The binder covered a surface of mycothiol acetyltransferase, from an uncultured archaeon, where helices and loops bearing hydrophobic side chains and lysines adjoin a group of largely polar strand residues. The binder itself was a 73-residue minibinder. All structures were predicted, and every change in binding was a computer model's assessment of those structures, not a measurement.

Target sequence: MNIRPAKIGDWEVLTDLFTGLIKHAKIISPALKTLDKKNISGIKKYAKKCINTKQNHFLLLAEIDGEVAGFINFQIRDRPKIYTVKKIGYVNDLFVAQKYRKKSVGKSLMNEATKLFKSKGIKHICLNVLSGNKSASGFYEKHGFTEFKRELIKTL

Starting binder sequence: NDDDDNDANYPSLAELKELAQIVVDAAPSAKGEADKFVKKAEKIKSGRVRFENFMIMLAKAGVGLTEFLVMLQ

A model of the two together, with the target as the first chain:
Amino acid sequence: MNIRPAKIGDWEVLTDLFTGLIKHAKIISPALKTLDKKNISGIKKYAKKCINTKQNHFLLLAEIDGEVAGFINFQIRDRPKIYTVKKIGYVNDLFVAQKYRKKSVGKSLMNEATKLFKSKGIKHICLNVLSGNKSASGFYEKHGFTEFKRELIKTL
Amino acid sequence: NDDDDNDANYPSLAELKELAQIVVDAAPSAKGEADKFVKKAEKIKSGRVRFENFMIMLAKAGVGLTEFLVMLQ
């Protein structure tokens, strides 16, 4: 398995992976149908923009036998001056193609992102996960994430 | 031809403003890019603002797709 930065030539495979991410999220939470639009062009433009990395924005790919298996999209964010810790790591997206599930791709991607965050002096990594996504929640718990904040809803 | 002229690709200006506000409320660091997007969208006389331009704004603002989908809950 090889972990590398995304290149401009990866835009097509990344468009497919981002599309898979959105489809998976809609299955977990049907309420997300508010944007029930098939916008392949929008996902393509988003992917191309993410590859053109700015300072503190990172996109790594995992390859198995020359094929892209998954990606991690992550960044360093500034916090308000009232916080003692001024910078925080944020994992924007982590997705593994279905074909490559249960091959430690997600673990390898998270480990590489963590190494980069540590090299930049980052002490905390944050992310959001859909509440219905039990497999993702279990994965993050195994990687040392603990719940930081909850939003609760009551249906009447 | 890489343009998709599906009407689903042209949300109303009001919808785009609401989405931009949701993003800014949840990720204040996105305000600069969101304001630029809204200002540009308001100048489109046809009222036909492509949803892909909103997606480009998300990428420029450093807003992840998972993060955005969570904001819509």

The first step was p.Leu65Gln. In the binder's fourth helix, Leu65 lay against the target's Phe18, Ile22 and Tyr46, and its backbone hydrogen-bonded to Tyr46 and Asp93. The model predicted that, if this mutation were made, the binder would bind far worse. No reliable binding mode emerged, probably because a polar amide is costly to bury among hydrophobic side chains.

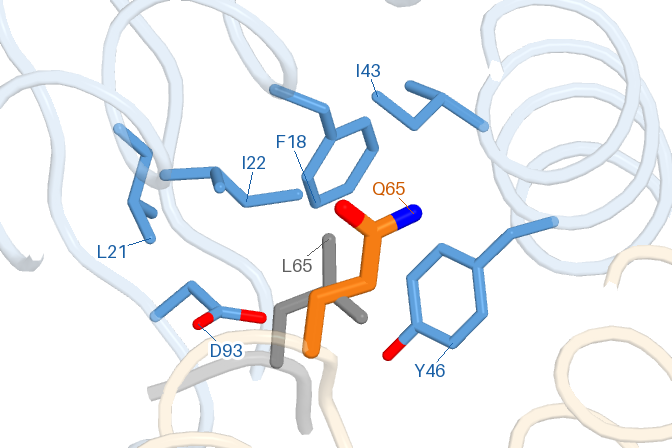
The p.Leu65Gln variant overlaid on the earlier pose near target Phe18, Ile22 and Tyr46, with the old side chain gray, the new one orange and target residues blue. These views use one predicted model apiece and draw its polar contacts as dashes; the text goes by what most predictions agree on, which may be fewer bonds.

Next came p.Ala8Gln+p.Phe51Ala+p.Leu58Trp. Ala8 had no lasting target contact, while in the third helix Phe51 rested on the target's Leu35 and Asn39, and Leu58 on Tyr46. This variant was expected to bind much less tightly than the working design and could not be placed with confidence. Removing one ring and crowding in another may both have disturbed packing, but their effects were not separated.

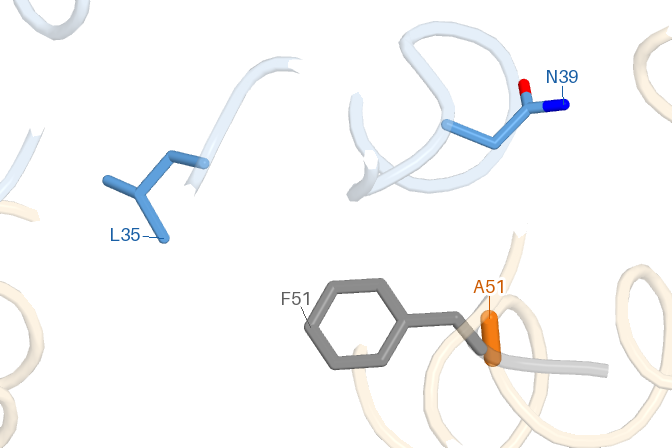
The p.Phe51Ala mutation beside target Leu35 and Asn39.

With p.Leu65Trp, the leucine facing the target's Phe18, Ile22 and Tyr46 became a large aromatic residue. In silico, affinity declined relative to the working design. The tryptophan kept those partners, reached Leu21 and hydrogen-bonded to the Phe18 backbone, but the binder shifted. Despite some gains elsewhere, binder Leu69, Val70 and Gln73 parted from target Leu32, Asn128 and Ser29, respectively. The site apparently selected for size as well as hydrophobicity.

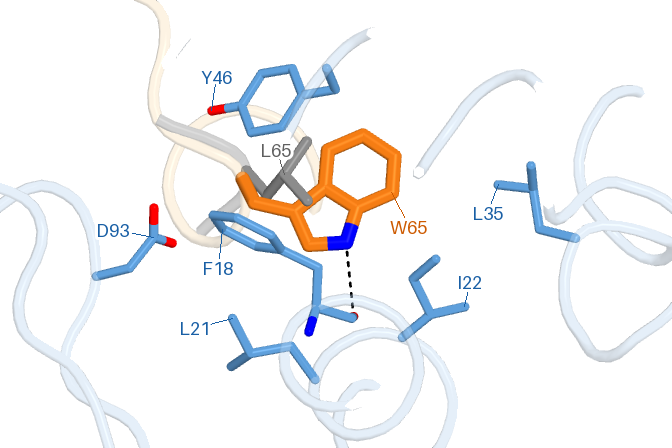
The p.Leu65Trp mutation among target Phe18, Leu21, Ile22 and Tyr46.

In p.Ala8Val+p.Phe68Leu+p.Leu69Arg, the loop alanine changed along with two fourth-helix residues: Phe68, which touched the target's Leu35, and Leu69, which touched Leu32. Much weaker binding was predicted, and the arrangement of the complex was uncertain. A charged arginine beside these leucines was a plausible cause, although the smaller residue at position 68 may have contributed.

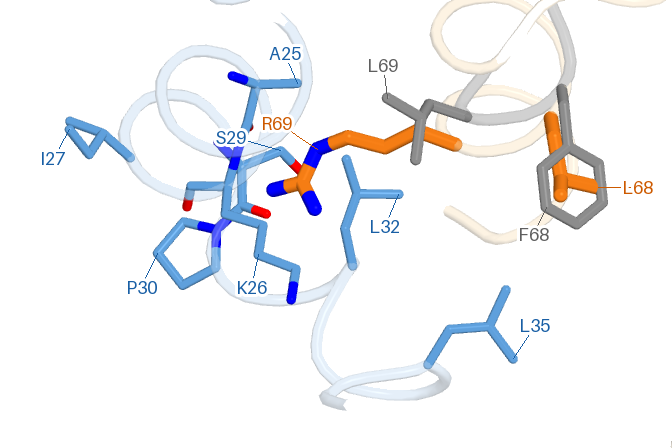
The p.Phe68Leu and p.Leu69Arg mutations overlaid on the earlier pose near target Ala25, Leu32 and Leu35.

The following step, p.Asn9Asp+p.Leu65Lys+p.Glu67Met, again replaced Leu65. It also altered Asn9, which grazed the target's Lys38 and Asn39, and Glu67, which formed a salt bridge with Arg77 and lay against Tyr90. The model suggested a far looser complex than the working design and settled on no dependable structure. Burying a lysine and giving up a salt bridge could each have been responsible.

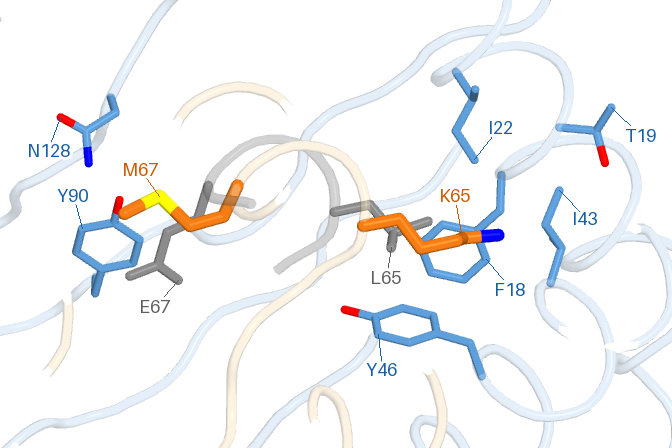
The p.Leu65Lys and p.Glu67Met mutations overlaid on the earlier pose near target Phe18, Ile22, Tyr46 and Tyr90.

The mutation p.Thr66Ser removed a methyl group from a residue that hydrogen-bonded to the target's Asp93 through both backbone and side chain. Computed affinity was on par with the working design, which retained threonine. Serine preserved both bonds, touched Leu21 and bonded to the Asn92 backbone, while binder Glu67 also gained a bond to Asn92. The shared hydroxyl probably mattered more than the methyl.

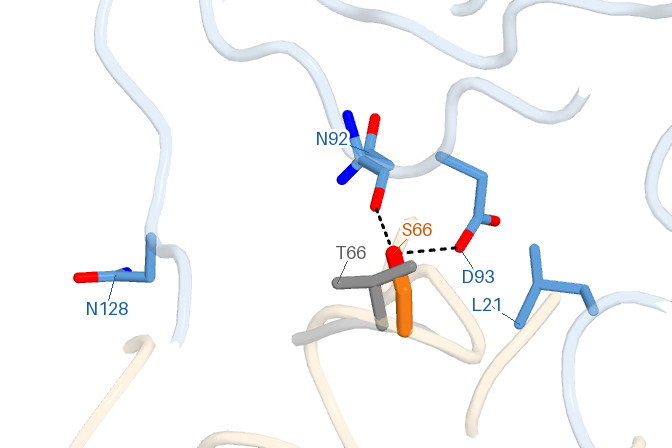
The p.Thr66Ser mutation near target Leu21, Asn92 and Asp93.

The combination p.Ala27Lys+p.Lys39Ala+p.Arg48Lys changed binder residues in a loop, the second helix and the third helix, none in steady contact with the target. With these mutations the binder was predicted to bind far better, and the variant became the working design. Lys27 sat near the target's similarly charged Arg77, Ala39 remained out of contact and Lys48 only brushed Ser41. Binder Phe51 exchanged target Leu35 for Gly42. These contacts did not explain the gain, and no single mutation could be credited.

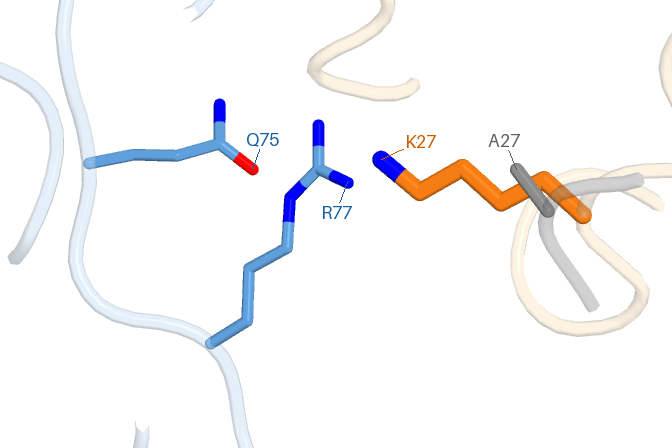
The p.Ala27Lys mutation near target Gln75 and Arg77.

On this background, p.Tyr10Arg+p.Glu52Ala+p.Leu58Met was examined. Tyr10 skimmed the target's Lys37, Lys38 and Ser41; Glu52 hydrogen-bonded to Ser41 and leaned on Lys45; Leu58 met Tyr46. The variant was modelled as binding much less tightly. Met58 still met Tyr46, but Arg10 only grazed Asn39, and Ala52 lost the hydrogen bond. Removing an acid and adding a base beside a lysine-rich surface may have been unfavorable.

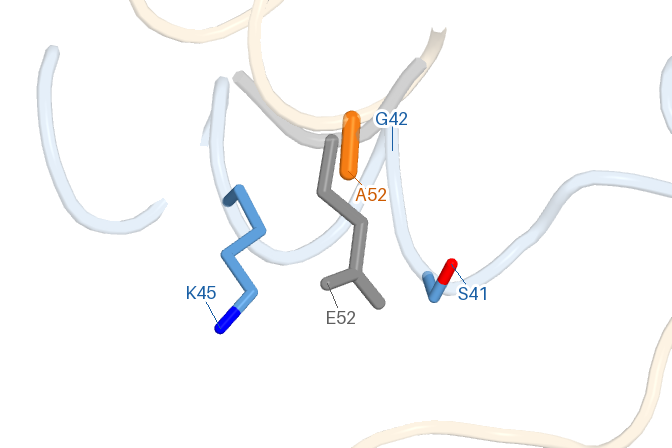
The p.Glu52Ala mutation near target Ser41, Gly42 and Lys45.

In p.Asn9Gln+p.Lys60Arg+p.Gly62Phe, Asn9 had shared a backbone hydrogen bond with the target's Lys38, and Lys60 had lain against Lys49 despite their like charges. Gly62, in the loop preceding the fourth helix, had bonded through its backbone to Gln75, Arg77 and Asn92. Computed affinity fell sharply, leaving no trustworthy structure. Phenylalanine may not have fitted so close-lying a loop, although it was not tested alone.

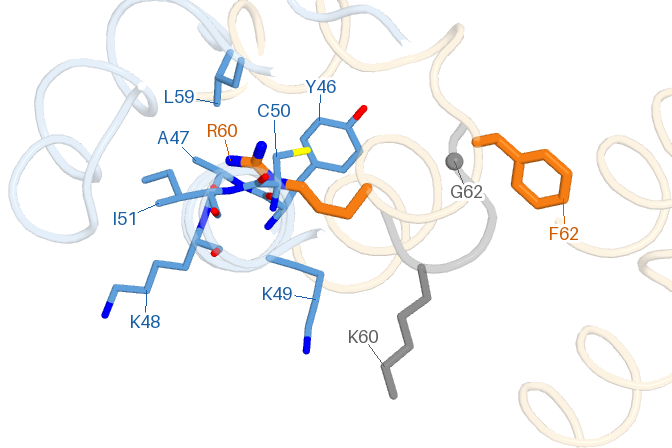
The p.Lys60Arg and p.Gly62Phe mutations overlaid on the earlier pose near target Tyr46, Lys49 and Cys50.

The step p.Gly47Ala concerned a third-helix glycine with no persistent target contact. The binder was predicted to bind about equally well, and glycine was kept. Alanine likewise stayed clear of the target, while binder Leu72 and Gln73 lost contact with target Leu35 and Ser29. Alanine generally favors helices, but no benefit was evident here.

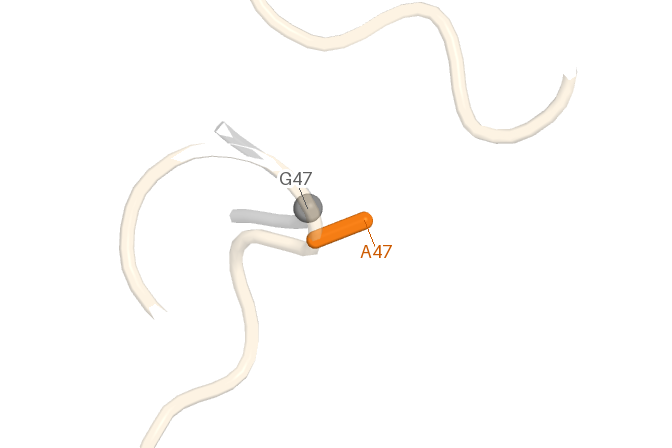
The p.Gly47Ala mutation, with no target residue near enough to be drawn.

Next, p.Glu15Asp+p.Glu52Lys+p.Gly64Leu altered Glu15, in fleeting contact with the target's Lys37; Glu52, beside Ser41 and Lys45; and the loop residue Gly64, which brushed Tyr46, Asn92 and Asp93. The variant was expected to bind far less tightly, and its placement was unresolved. Charge reversal beside Lys45 and added bulk in the loop were both credible causes.

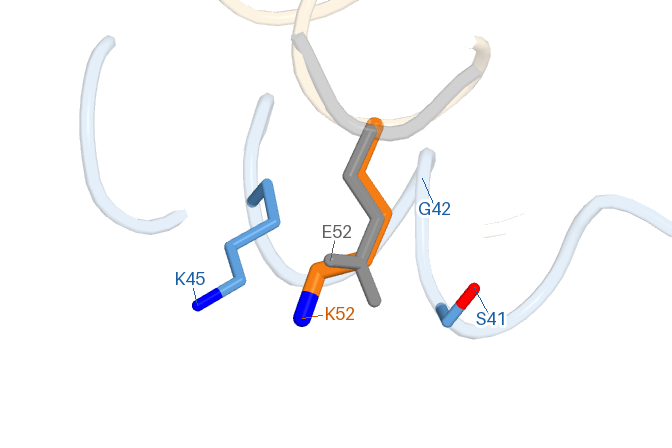
The p.Glu52Lys mutation overlaid on the earlier pose near target Ser41, Gly42 and Lys45.

The mutation p.Pro11Val replaced a proline in the binder's N-terminal loop that rested on the target's Lys37. In silico, affinity declined. Valine made only glancing contact with Lys38, and binder Phe51 left target Gly42, although Glu52 gained a salt bridge to Lys45. Proline's rigidity may have helped hold the loop against the target.

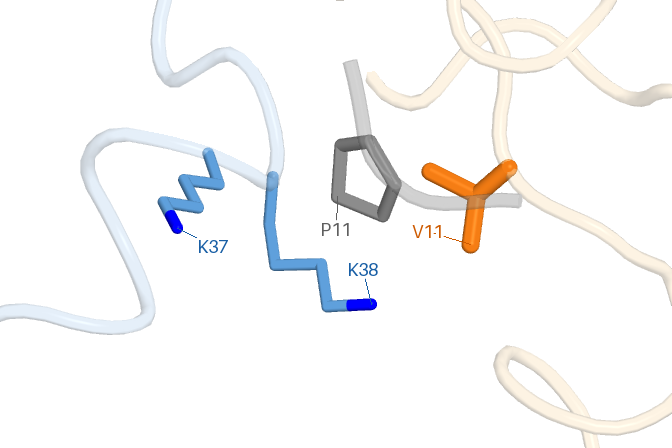
The p.Pro11Val mutation near target Lys37 and Lys38.

With p.Gly64Thr, the glycine bordering the target's Tyr46, Asn92 and Asp93 was changed by itself. Far worse binding was predicted, with no convincing complex. As with the leucine variant, this suggested that the position lacked room for a branched side chain or needed a backbone conformation that glycine adopts more readily.

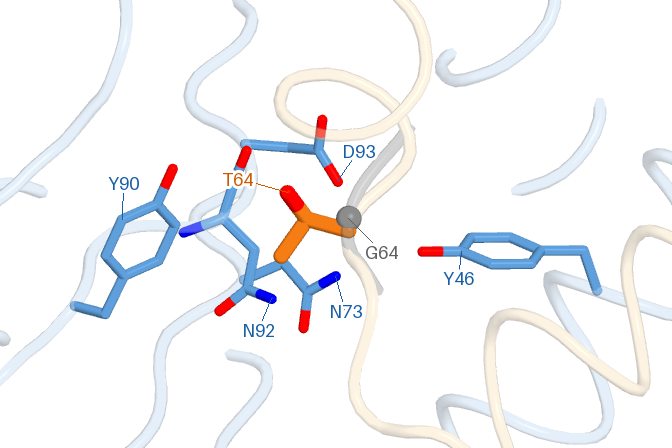
The p.Gly64Thr variant overlaid on the earlier pose near target Tyr46, Asn92 and Asp93.

The step p.Glu52Leu isolated the glutamate that engaged the target's Ser41 and Lys45. Taken alone, it was expected to loosen binding greatly. Leucine touched Ser41 but could not hydrogen-bond to it, and no longer reached Lys45; target Leu35 met binder Phe51 and Met55 instead of Leu72. Together with the alanine and lysine variants, this pointed to a preference for an acidic hydrogen-bond acceptor.

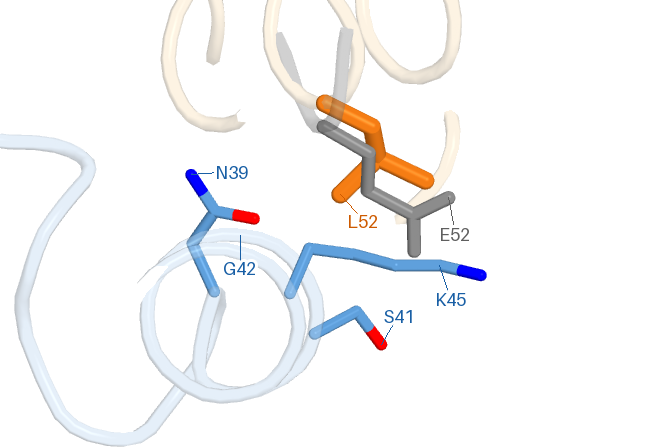
The p.Glu52Leu mutation near target Ser41, Gly42 and Lys45.

The mutation p.Arg50Ala shortened a third-helix residue that had no stable target contact. Computed affinity improved, and this variant became the working design. Alanine made no contact either, but binder Gln73 traded its hydrogen bond to target Ser29 for one to the Ser131 backbone. Less positive charge near a basic surface may have helped, though the contacts gave no direct explanation.

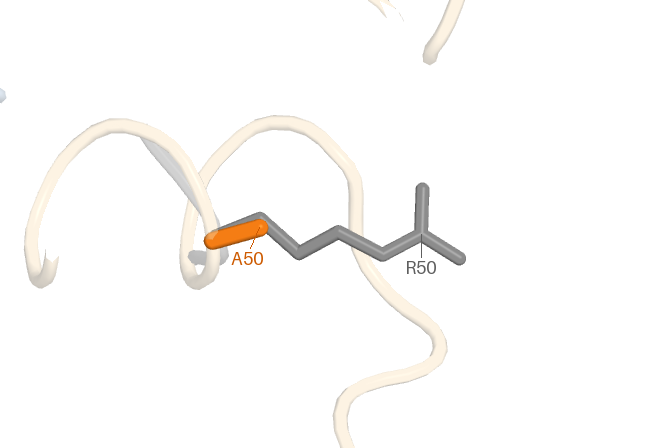
The p.Arg50Ala mutation, with no target residue close enough to be shown.

In p.Val63Ile, a loop residue whose backbone bonded to the target's Tyr46 was lengthened. The binder was predicted to bind about as well as before, and valine was retained. Isoleucine kept the bond, as might be expected of an interaction made by the main chain.

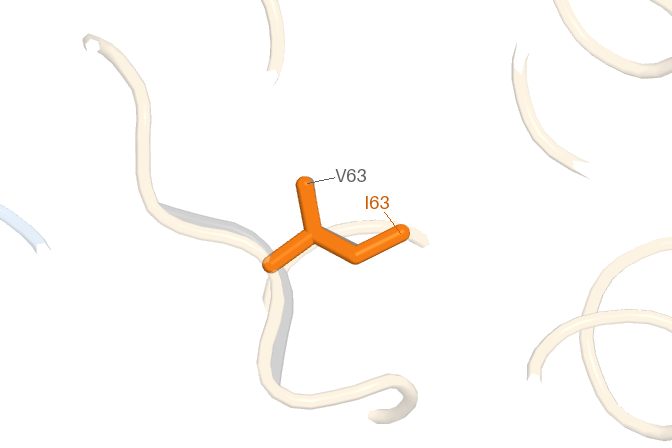
The p.Val63Ile mutation, with no target residue within drawing range.

The best design overall carried p.Ala27Lys+p.Lys39Ala+p.Arg48Lys+p.Arg50Ala. It was predicted to bind far better than the starting design, through a confidently modelled interface.

Final binder sequence: NDDDDNDANYPSLAELKELAQIVVDAKPSAKGEADKFVAKAEKIKSGKVAFENFMIMLAKAGVGLTEFLVMLQ

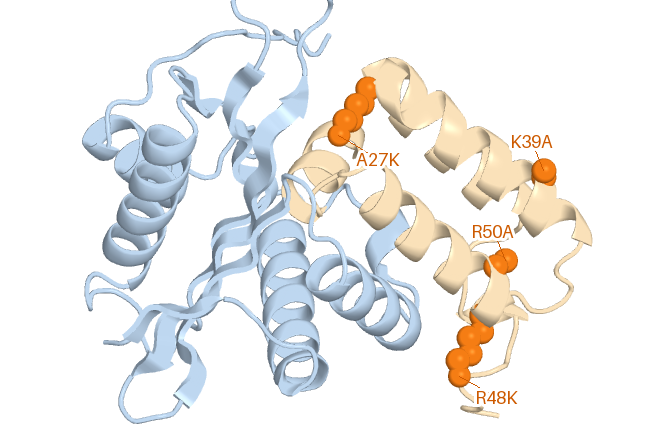
The final complex, with the target pale blue, the binder pale orange and side chains differing from the start as orange spheres.

Against this target, the predictions favored leucine at binder position 65, facing target Phe18, Ile22 and Tyr46, over polar, charged or bulkier residues. Hydrophobic side chains at binder positions 51, 55, 58, 69 and 70 supplied the surrounding packing, although none was tested alone. The target's strands were best met by a compact loop with Gly62 and Gly64, followed by a hydroxyl at position 66 for target Asp93 and the retained Glu67 for target Arg77. On the lysine-rich side, the predictions favored binder Glu52 beside target Ser41 and Lys45, and binder Pro11 in the N-terminal loop. They argued against enlarging the loop glycines, burying charge or removing the acid at position 52, and favored keeping the central contacts intact while varying the residues outside them.